# Minibinder edits against a Vibrio GGDEF domain-containing protein

The target is a GGDEF domain-containing protein from Vibrio.

Target sequence: MSLNESMLSSNSHSALSGIYDPLTDLYNRNLFIQVSNALLRISIRQKMPVCIAMISLDRFDEMESSETDIVVKASANLLKQVTRDSDVLSHFDKDKFALLLYNCNHQSSKMVADRIHHQIQDHIEFHNQPVSISIGLAEFDNSLSERLENLSDQLVEDALHAMTHYH

Starting binder: RRNVLAENGEINDDFVRRLAEMSEEEFFEEVEEYFREARRRGELSDEETRARVLAQVVRVAKLYEVLQDLQALAQ

Backbone model:
């Protein structure tokens, strides 16, 4: 952590915006894609299970912009606390976080999704109501050719299509 | 020459320089060698040591991609 900060301070402010999401300090979408593509290529060779969780804050368009920042920052901090060192977490879009679950099969990803839901429900509020989220899960097909480009593209699309509301 | 992923603890200047200088294919081969060595030492058959190996791979992959982006911006 501290060495990463030292390297970034030596290179410029614009380099930081290309790597980290300034609102949450999570990886931005682009870095998530780059790291995920590399890790998915490795998972094919090592025959490792990998899953993705796409996490969306429900009714995001109904929140005022000043309050969206607060909810997004709180959600990001909570997700950092409940994810592992072998996971890749990003602020993927305004209302969405992406979580790559390395060495994690589909059943284990369901347990992670349930834990994220419970944590968000218990700790994040908007207008004195728990924030509602949707989570989409997808398991990577590690039998694909490692020569395919952008391995994460289909995985992301599958997770987005699988998205379900958590109550 | 020691495998880049075998570094433990603190990142030092030599580690950063070696990692930043690697092409994508060189990095991928370094990762494969790291897994081969871990397998020889039985580290992939035990859940705890396997978790440490995987966390290190993810940690270094994250850093590698950051360094590649920083070099691209400097160009």
């Amino acid at each position: 952590m501290s060495l990463n900060e030292s390297m970034l301070s030596s290179n410029s402010h614009s380099a930081l915006s290309g790597i980290y999401d300034p609102l949450t300090d999570l990886y931005n979408r682009n870095l998530f894609i780059q790291v995920s593509n590399a890790l998915l290529r490795i998972s094919i060779r090592q025959k490792m299970p990998v899953c993705i969780a796409m996490i969306s804050l429900d009714r995001f368009d109904e929140m005022e912009s000043s309050e969206t920042d607060i909810v997004v920052k709180a959600s990001a901090n909570l997700l950092k606390q409940v994810t592992r060192d072998s996971d890749v977490l990003s602020h993927f879009d305004k209302d969405k976080f992406a979580l790559l679950l390395y060495n994690c099969n589909h059943q284990s990803s369901k347990m992670v999704a349930d834990r994220i839901h419970h944590q968000i429900q218990d700790h994040i509020e908007f207008h004195n109501q728990p924030v509602s989220i949707s989570i989409g899960l997808a398991e990577f097909d590690n039998s694909l050719s490692e020569r395919l480009e952008n391995l994460s593209d289909q995985l992301v699309e599958d997770a987005l299509h699988a998205m379900t509301h958590y109550h | 020459r020691r495998n880049v992923l075998a570094e433990n603890g603190e990142i030092n200047d030599d580690f950063v320089r070696r990692l930043a200088e690697m092409s994508e294919e060189e990095f991928f081969e370094e990762v494969e060698e790291y897994f081969r060595e871990a397998r020889r030492r039985g580290e992939l058959s035990d859940e705890e040591t396997r978790a440490r190996v995987l966390a290190q791979v993810v940690r270094v992959a994250k850093l590698y991609e950051v360094l590649q982006d920083l070099q691209a911006l400097a160009q």

The structures here are models, and every binding outcome is predicted from them rather than measured.

## Helix 2 and the target's Arg41

The first variant is Glu24Ile, in binder helix 2, where the glutamate only grazes target Arg41. It is predicted to bind worse than the starting design, our baseline. Ile24 finds no lasting partner, and binder Val66 loses target Leu31. An acid may help near the arginine even without close contact.

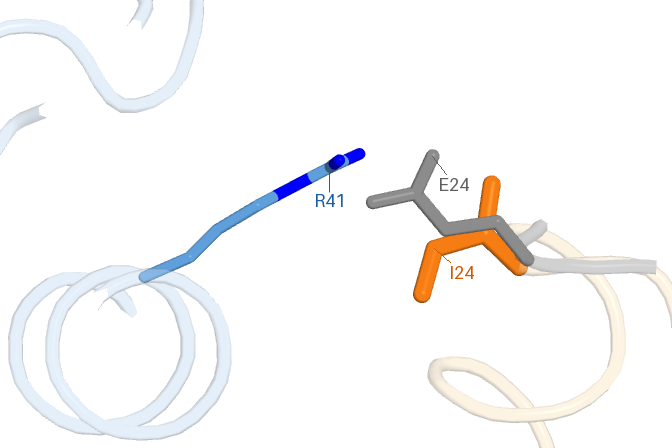
Glu24Ile near target Arg41, with the old side chain gray, the new one orange and target residues blue. The close-ups each come from a single predicted structure, whose polar contacts are dashed; the description keeps to bonds found in a majority of the models.

Next come Phe28Tyr, Glu32Pro and Leu54Phe together. Phe28 rests on target Arg41 and Ile42, Glu32 salt-bridges to target Arg45 and hydrogen-bonds to Gln46, and Leu54, in helix 3, meets target Met48 and Asn103. Predicted binding is greatly reduced, with no reliable placement of the binder. Proline within a helix is a natural suspect, but the edits aren't separated.

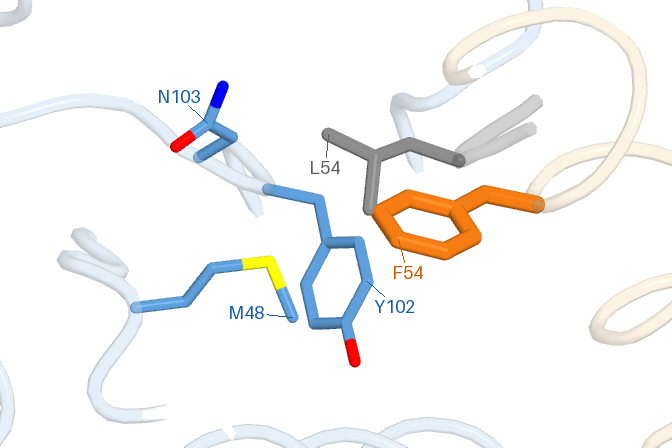
Leu54Phe overlaid on the baseline pose, with target Met48, Tyr102 and Asn103.

Glu24Asp shortens the acid that brushes target Arg41. This variant is predicted to bind much worse, and its position on the target is uncertain. Since both isoleucine and aspartate fall short, glutamate's reach may matter along with its charge, though so faint a contact hardly explains the size of the drop.

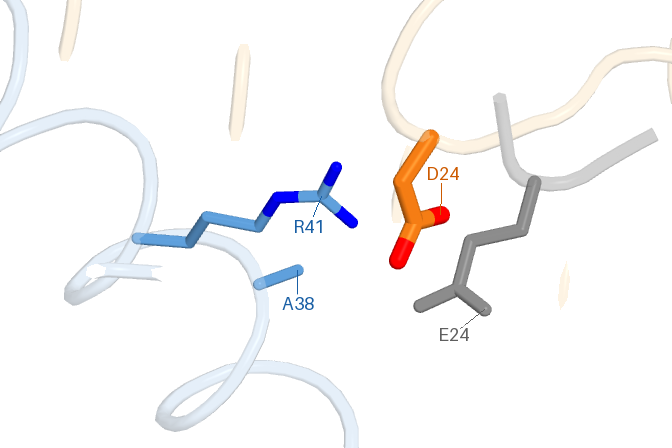
Glu24Asp overlaid on the baseline pose, with target Ala38 and Arg41.

## Across helices 2 and 3

Glu29His, Phe35Met and Lys62Tyr share a variant. Glu29 skims target Arg45, Phe35 lies against target Ile42 and Gln46, and Lys62 lies along target Tyr27 and Val88 while hydrogen-bonding to the Asp87 backbone. The combination is predicted to weaken binding sharply. His29 has no stable contact, and Met35 keeps only Gln46. Tyr62 touches target Ile19, Tyr27 and Leu31 and hydrogen-bonds to Tyr20, but these contacts may not replace lysine's hold on the Asp87 loop.

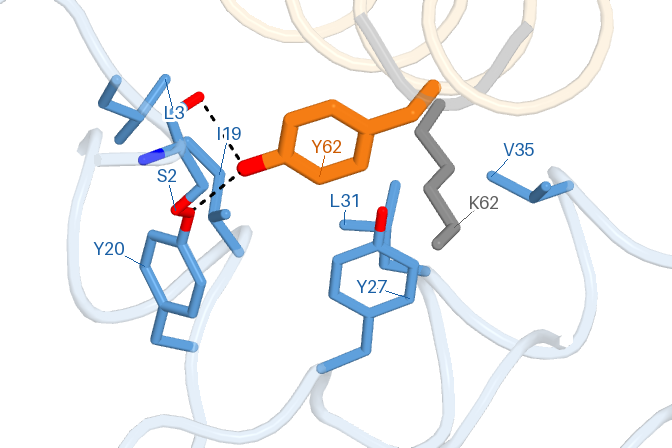
Lys62Tyr with target Ile19, Tyr20, Tyr27 and Leu31.

Leu54Gln puts an amide where leucine meets target Met48 and Asn103. Predicted binding is essentially unchanged. Gln54 keeps both neighbors and adds a hydrogen bond to Asn103, while binder Phe35 loses target Ile42. The position apparently needn't be hydrophobic, but the baseline stays.

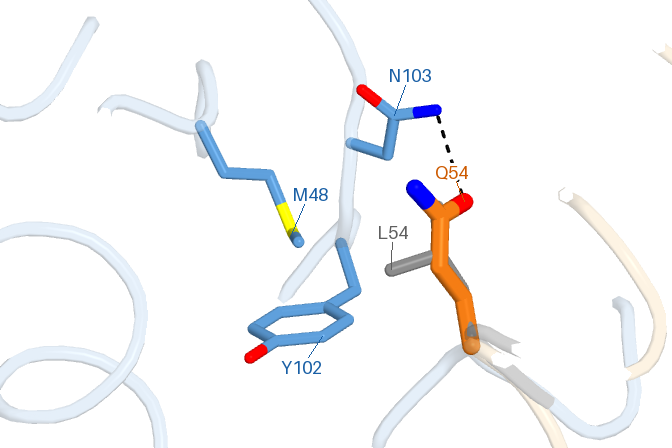
Leu54Gln with target Met48, Tyr102 and Asn103.

Glu32Asp, Val57Trp and Ala61Met alter the acid bound to target Arg45 and Gln46, a valine just reaching target Leu39 and Ile42, and an alanine against Leu39. The variant is predicted to bind far worse. Asp32 keeps Arg45 but loses Gln46, Trp57 settles on nothing, and Met61 spreads over target Ala38, Leu39 and Ile42. Added bulk could disturb a close fit, though the shorter acid may also contribute.

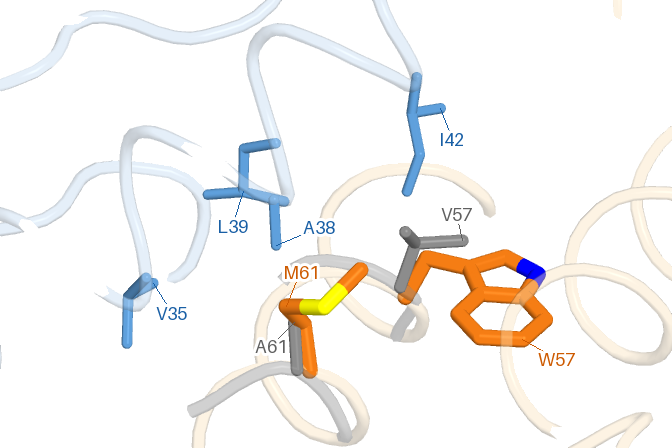
Ala61Met and Val57Trp with target Ala38, Leu39 and Ile42.

Glu25Met, Val31Phe and Glu32Gln all fall in helix 2. The glutamates form salt bridges to target Arg41 and Arg45, respectively, and Val31 touches target Ile42. Predicted binding is reduced severely, and the model cannot place the binder with confidence. Lost charge pairing and crowding at Ile42 are both plausible causes.

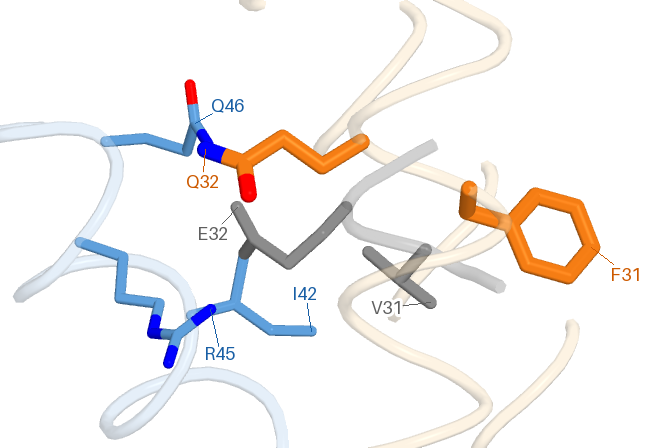
Glu32Gln and Val31Phe overlaid on the baseline pose, with target Ile42, Arg45 and Gln46.

Leu54Asp replaces the leucine beside target Met48 and Asn103 with a short acid. It is predicted to bind better and becomes the baseline. Asp54 leaves Met48, sits against target Tyr102 and Asn103, and hydrogen-bonds to Asn103. Glutamine also makes a hydrogen bond there without a gain, so aspartate's shorter length or its charge probably matters.

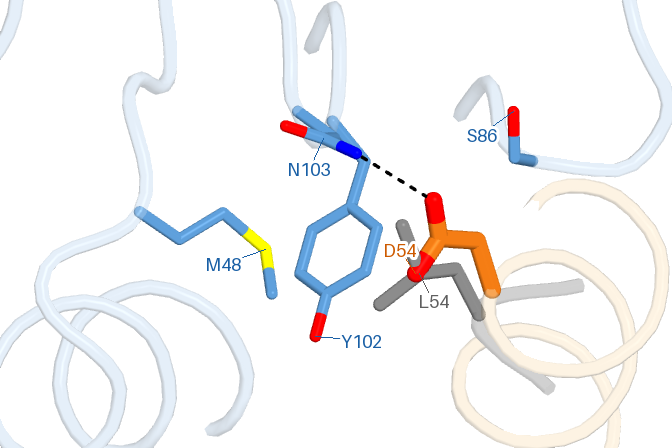
Leu54Asp with target Met48, Ser86, Tyr102 and Asn103.

Glu25Val removes the acid that pairs with target Arg41 in the starting model. Predicted binding holds about level, and the edit is not kept. Val25 makes no lasting contact, suggesting that this particular salt bridge contributes little.

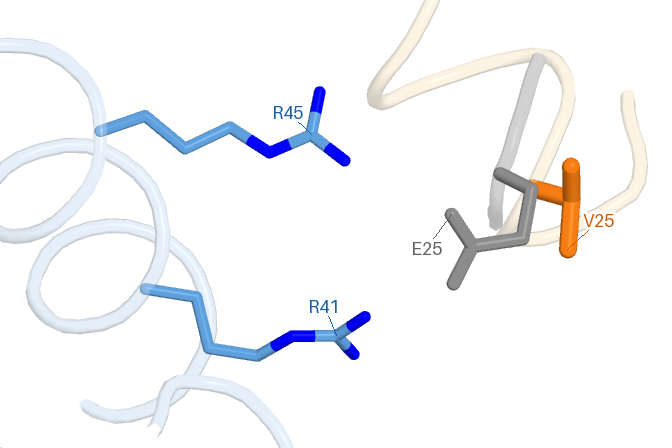
Glu25Val with target Arg41 and Arg45.

## Helix 3 and the target's Gln34 helix

Glu65Ala trims a side chain lying across target Gln34 and Val35. This is predicted to weaken binding. Ala65 only brushes those residues and target Leu31, and binder Leu73 loses target Ala15. Glutamate's carbon chain probably covers surface that alanine cannot.

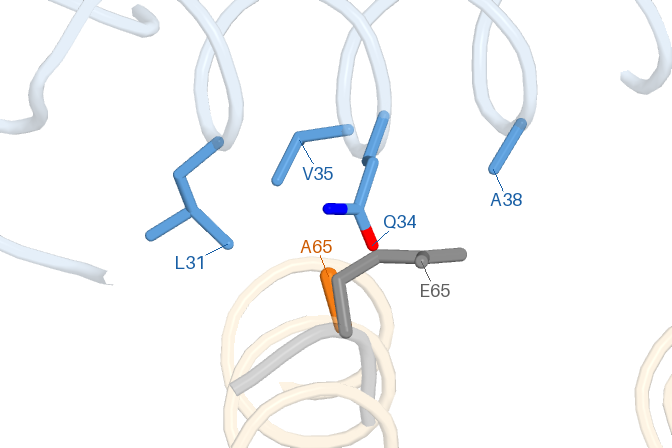
Glu65Ala with target Leu31, Gln34 and Val35.

Glu65Ala returns alongside Ala55Ser and Asp69Ile. In the baseline, Glu65 covers target Gln34 and Val35, Ala55 touches target Asp85, and Asp69 hydrogen-bonds to Gln34. Predicted binding is about unchanged, so the baseline stands. Ser55 skims target Asp85 and Ser86, Ala65 now sits against Gln34 and Val35, and Ile69 meets target Leu31 and Gln34. The companion edits seem to offset the cost of Ala65, perhaps through isoleucine's nonpolar contact.

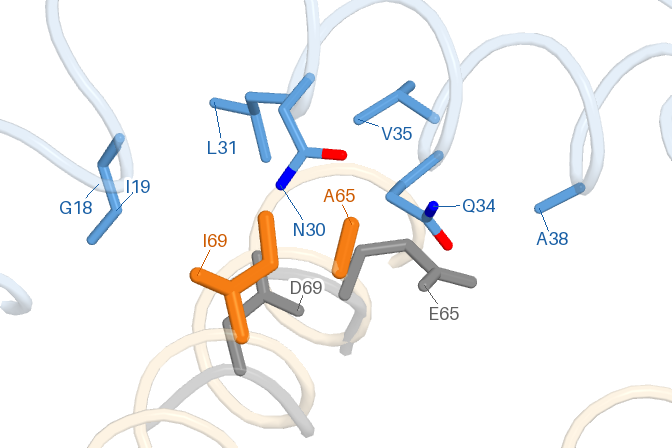
Asp69Ile and Glu65Ala with target Leu31, Gln34 and Val35.

Arg39Ala, Val58Met and Leu70Glu change a hydrogen-bond partner of target Gln46, a valine nestled among target Leu39, Ser86 and Tyr102, and a leucine on target Ile19. The variant is predicted to bind much worse and has no dependable pose. The lost hydrogen bond, crowding at 58 or a charge beside Ile19 could each be responsible.

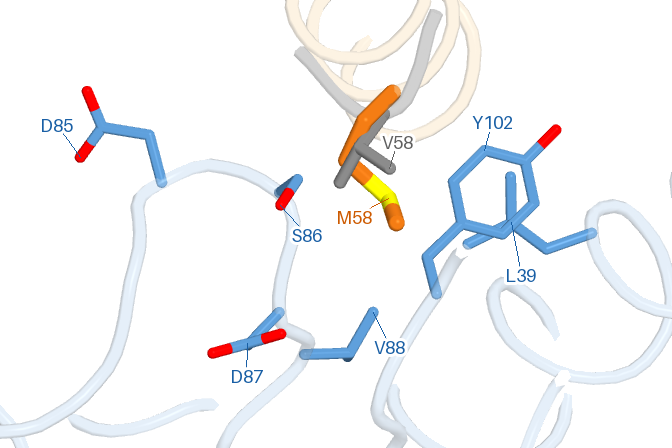
Val58Met with target Leu39, Ser86 and Tyr102.

## The edges and center of the two-helix face

Arg50Val changes a helix 3 residue in glancing contact with target Met48 and Asn103. Predicted binding scarcely moves, and the edit is dropped. Val50 just reaches Asn103, consistent with a peripheral position.

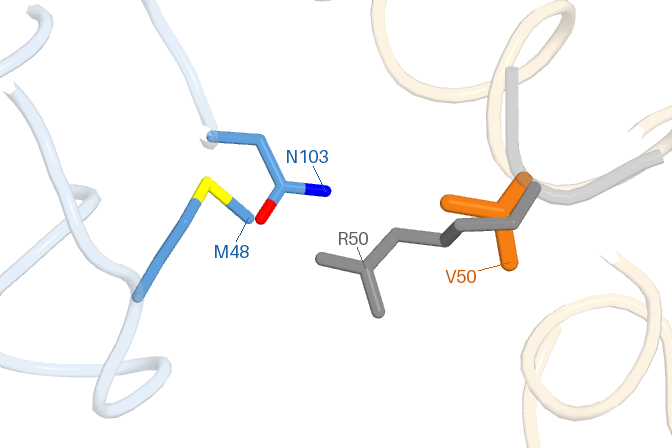
Arg50Val with target Met48 and Asn103.

Phe28Leu, Phe35Tyr and Glu65Ile come next. In the current baseline, Phe28 touches target Ala38, Arg41 and Ile42, Phe35 touches target Gln46 and Met48, and Glu65 covers target Gln34 and Val35. Predicted binding is improved, and all three are carried forward. Leu28 contacts Arg41, Ile42 and target Arg45. Tyr35 keeps its neighbors and adds a hydrogen bond to target Tyr102, while Ile65 extends its coverage to target Leu31. The hydroxyl and the nonpolar packing may both help, despite binder Glu25 now lying near the like-charged target Glu146, but no single edit can be credited.

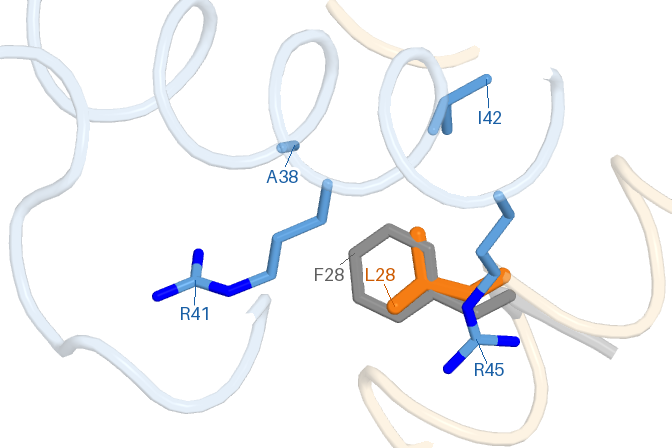
Phe28Leu with target Ala38, Arg41, Ile42 and Arg45.

In a variant with Phe27Leu, Ala55Tyr and Asp69Ala, the old residues respectively graze target Ile42, touch target Asp85 and hydrogen-bond to target Gln34. Predicted binding is much the same, leaving the baseline in place. Leu27 has no regular partner, Tyr55 stays on Asp85, and Ala69 touches target Ile19. The bond to Gln34 looks dispensable in this combination.

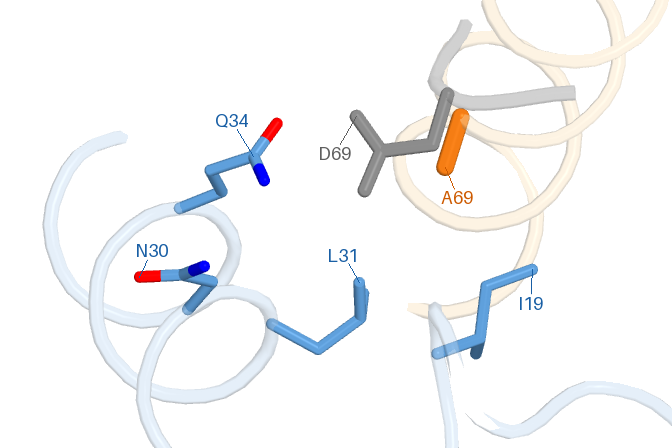
Asp69Ala with target Ile19, Leu31 and Gln34.

Asp54Glu, Val57Arg and Lys62Glu all affect helix 3. Asp54 holds target Tyr102 and Asn103, Val57 lightly touches target Leu39, Ile42 and Tyr102, and Lys62 engages target Tyr27, Val88 and the Asp87 backbone. The set is predicted to weaken binding greatly, and the binder adopts a different pose. Glu54 and Arg57 lack stable contacts, and Glu62 only skims target Tyr27 and Lys80. Reversing the charge beside the acidic Asp87 loop is one likely contributor.

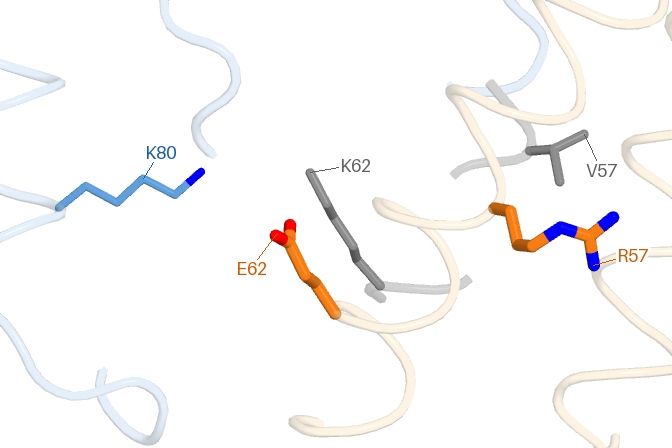
Lys62Glu and Val57Arg near target Lys80, with the old binder overlaid on the new pose.

Glu30His, Tyr64Phe and Asp69Ile change two residues without regular target contact, plus the hydrogen-bond partner of target Gln34. Predicted binding is effectively unchanged, and none is kept. His30 and Phe64 remain unengaged, while Ile69 rests against Gln34, again suggesting that position 69 is tolerant.

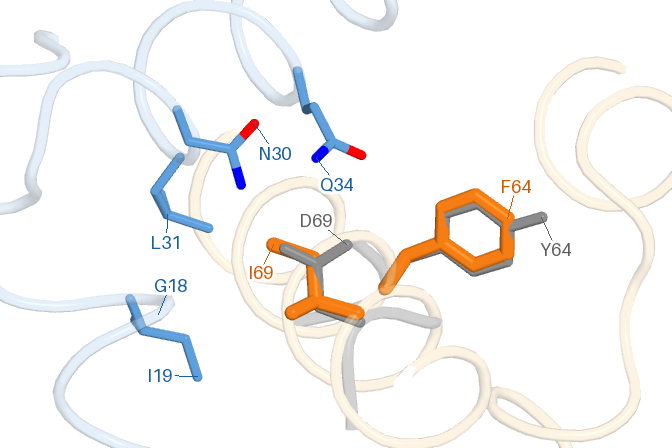
Asp69Ile and Tyr64Phe with target Ile19, Leu31 and Gln34.

## The whole interface

The best design carries Phe28Leu, Phe35Tyr, Leu54Asp and Glu65Ile. It is predicted to bind better than the start, with a confidently modeled interface.

Final binder: RRNVLAENGEINDDFVRRLAEMSEEEFLEEVEEYYREARRRGELSDEETRARVDAQVVRVAKLYIVLQDLQALAQ

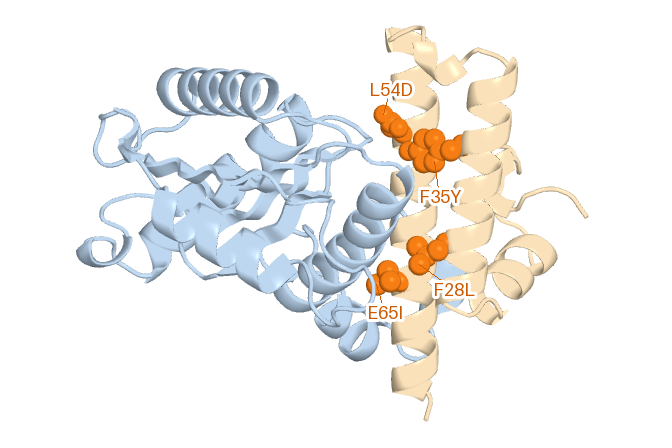
The final complex, with the target pale blue, the binder pale orange and side chains that differ from the start as orange spheres.

On binder helix 2, the predictions favor glutamates at 24 and 32, which pair with target Arg41 and Arg45 in the final model. Nonpolar Leu28 and Val31 cover target Ile42, and Tyr35 offers a hydroxyl to target Tyr102.

On helix 3, they favor aspartate at 54 for target Asn103, the only gain traced to a single edit. They also support keeping compact Val58 and Ala61 against target Leu39, Lys62 at the Asp87 loop, and a substantial side chain such as isoleucine at 65 over target Leu31 and Val35. Binder Val66, Leu70 and Leu73 continue the nonpolar contact toward target Ile19 and Ala15. Positions 25, 50, 55 and 69 appear flexible.

The predictions argue against swapping Glu24 for aspartate or isoleucine, and against trimming 65 to alanine on its own. Less certainly, since the evidence comes from combined edits, they discourage replacing Glu32 or Lys62, adding bulk at 31, 57, 58 or 61, and putting a charge at 70.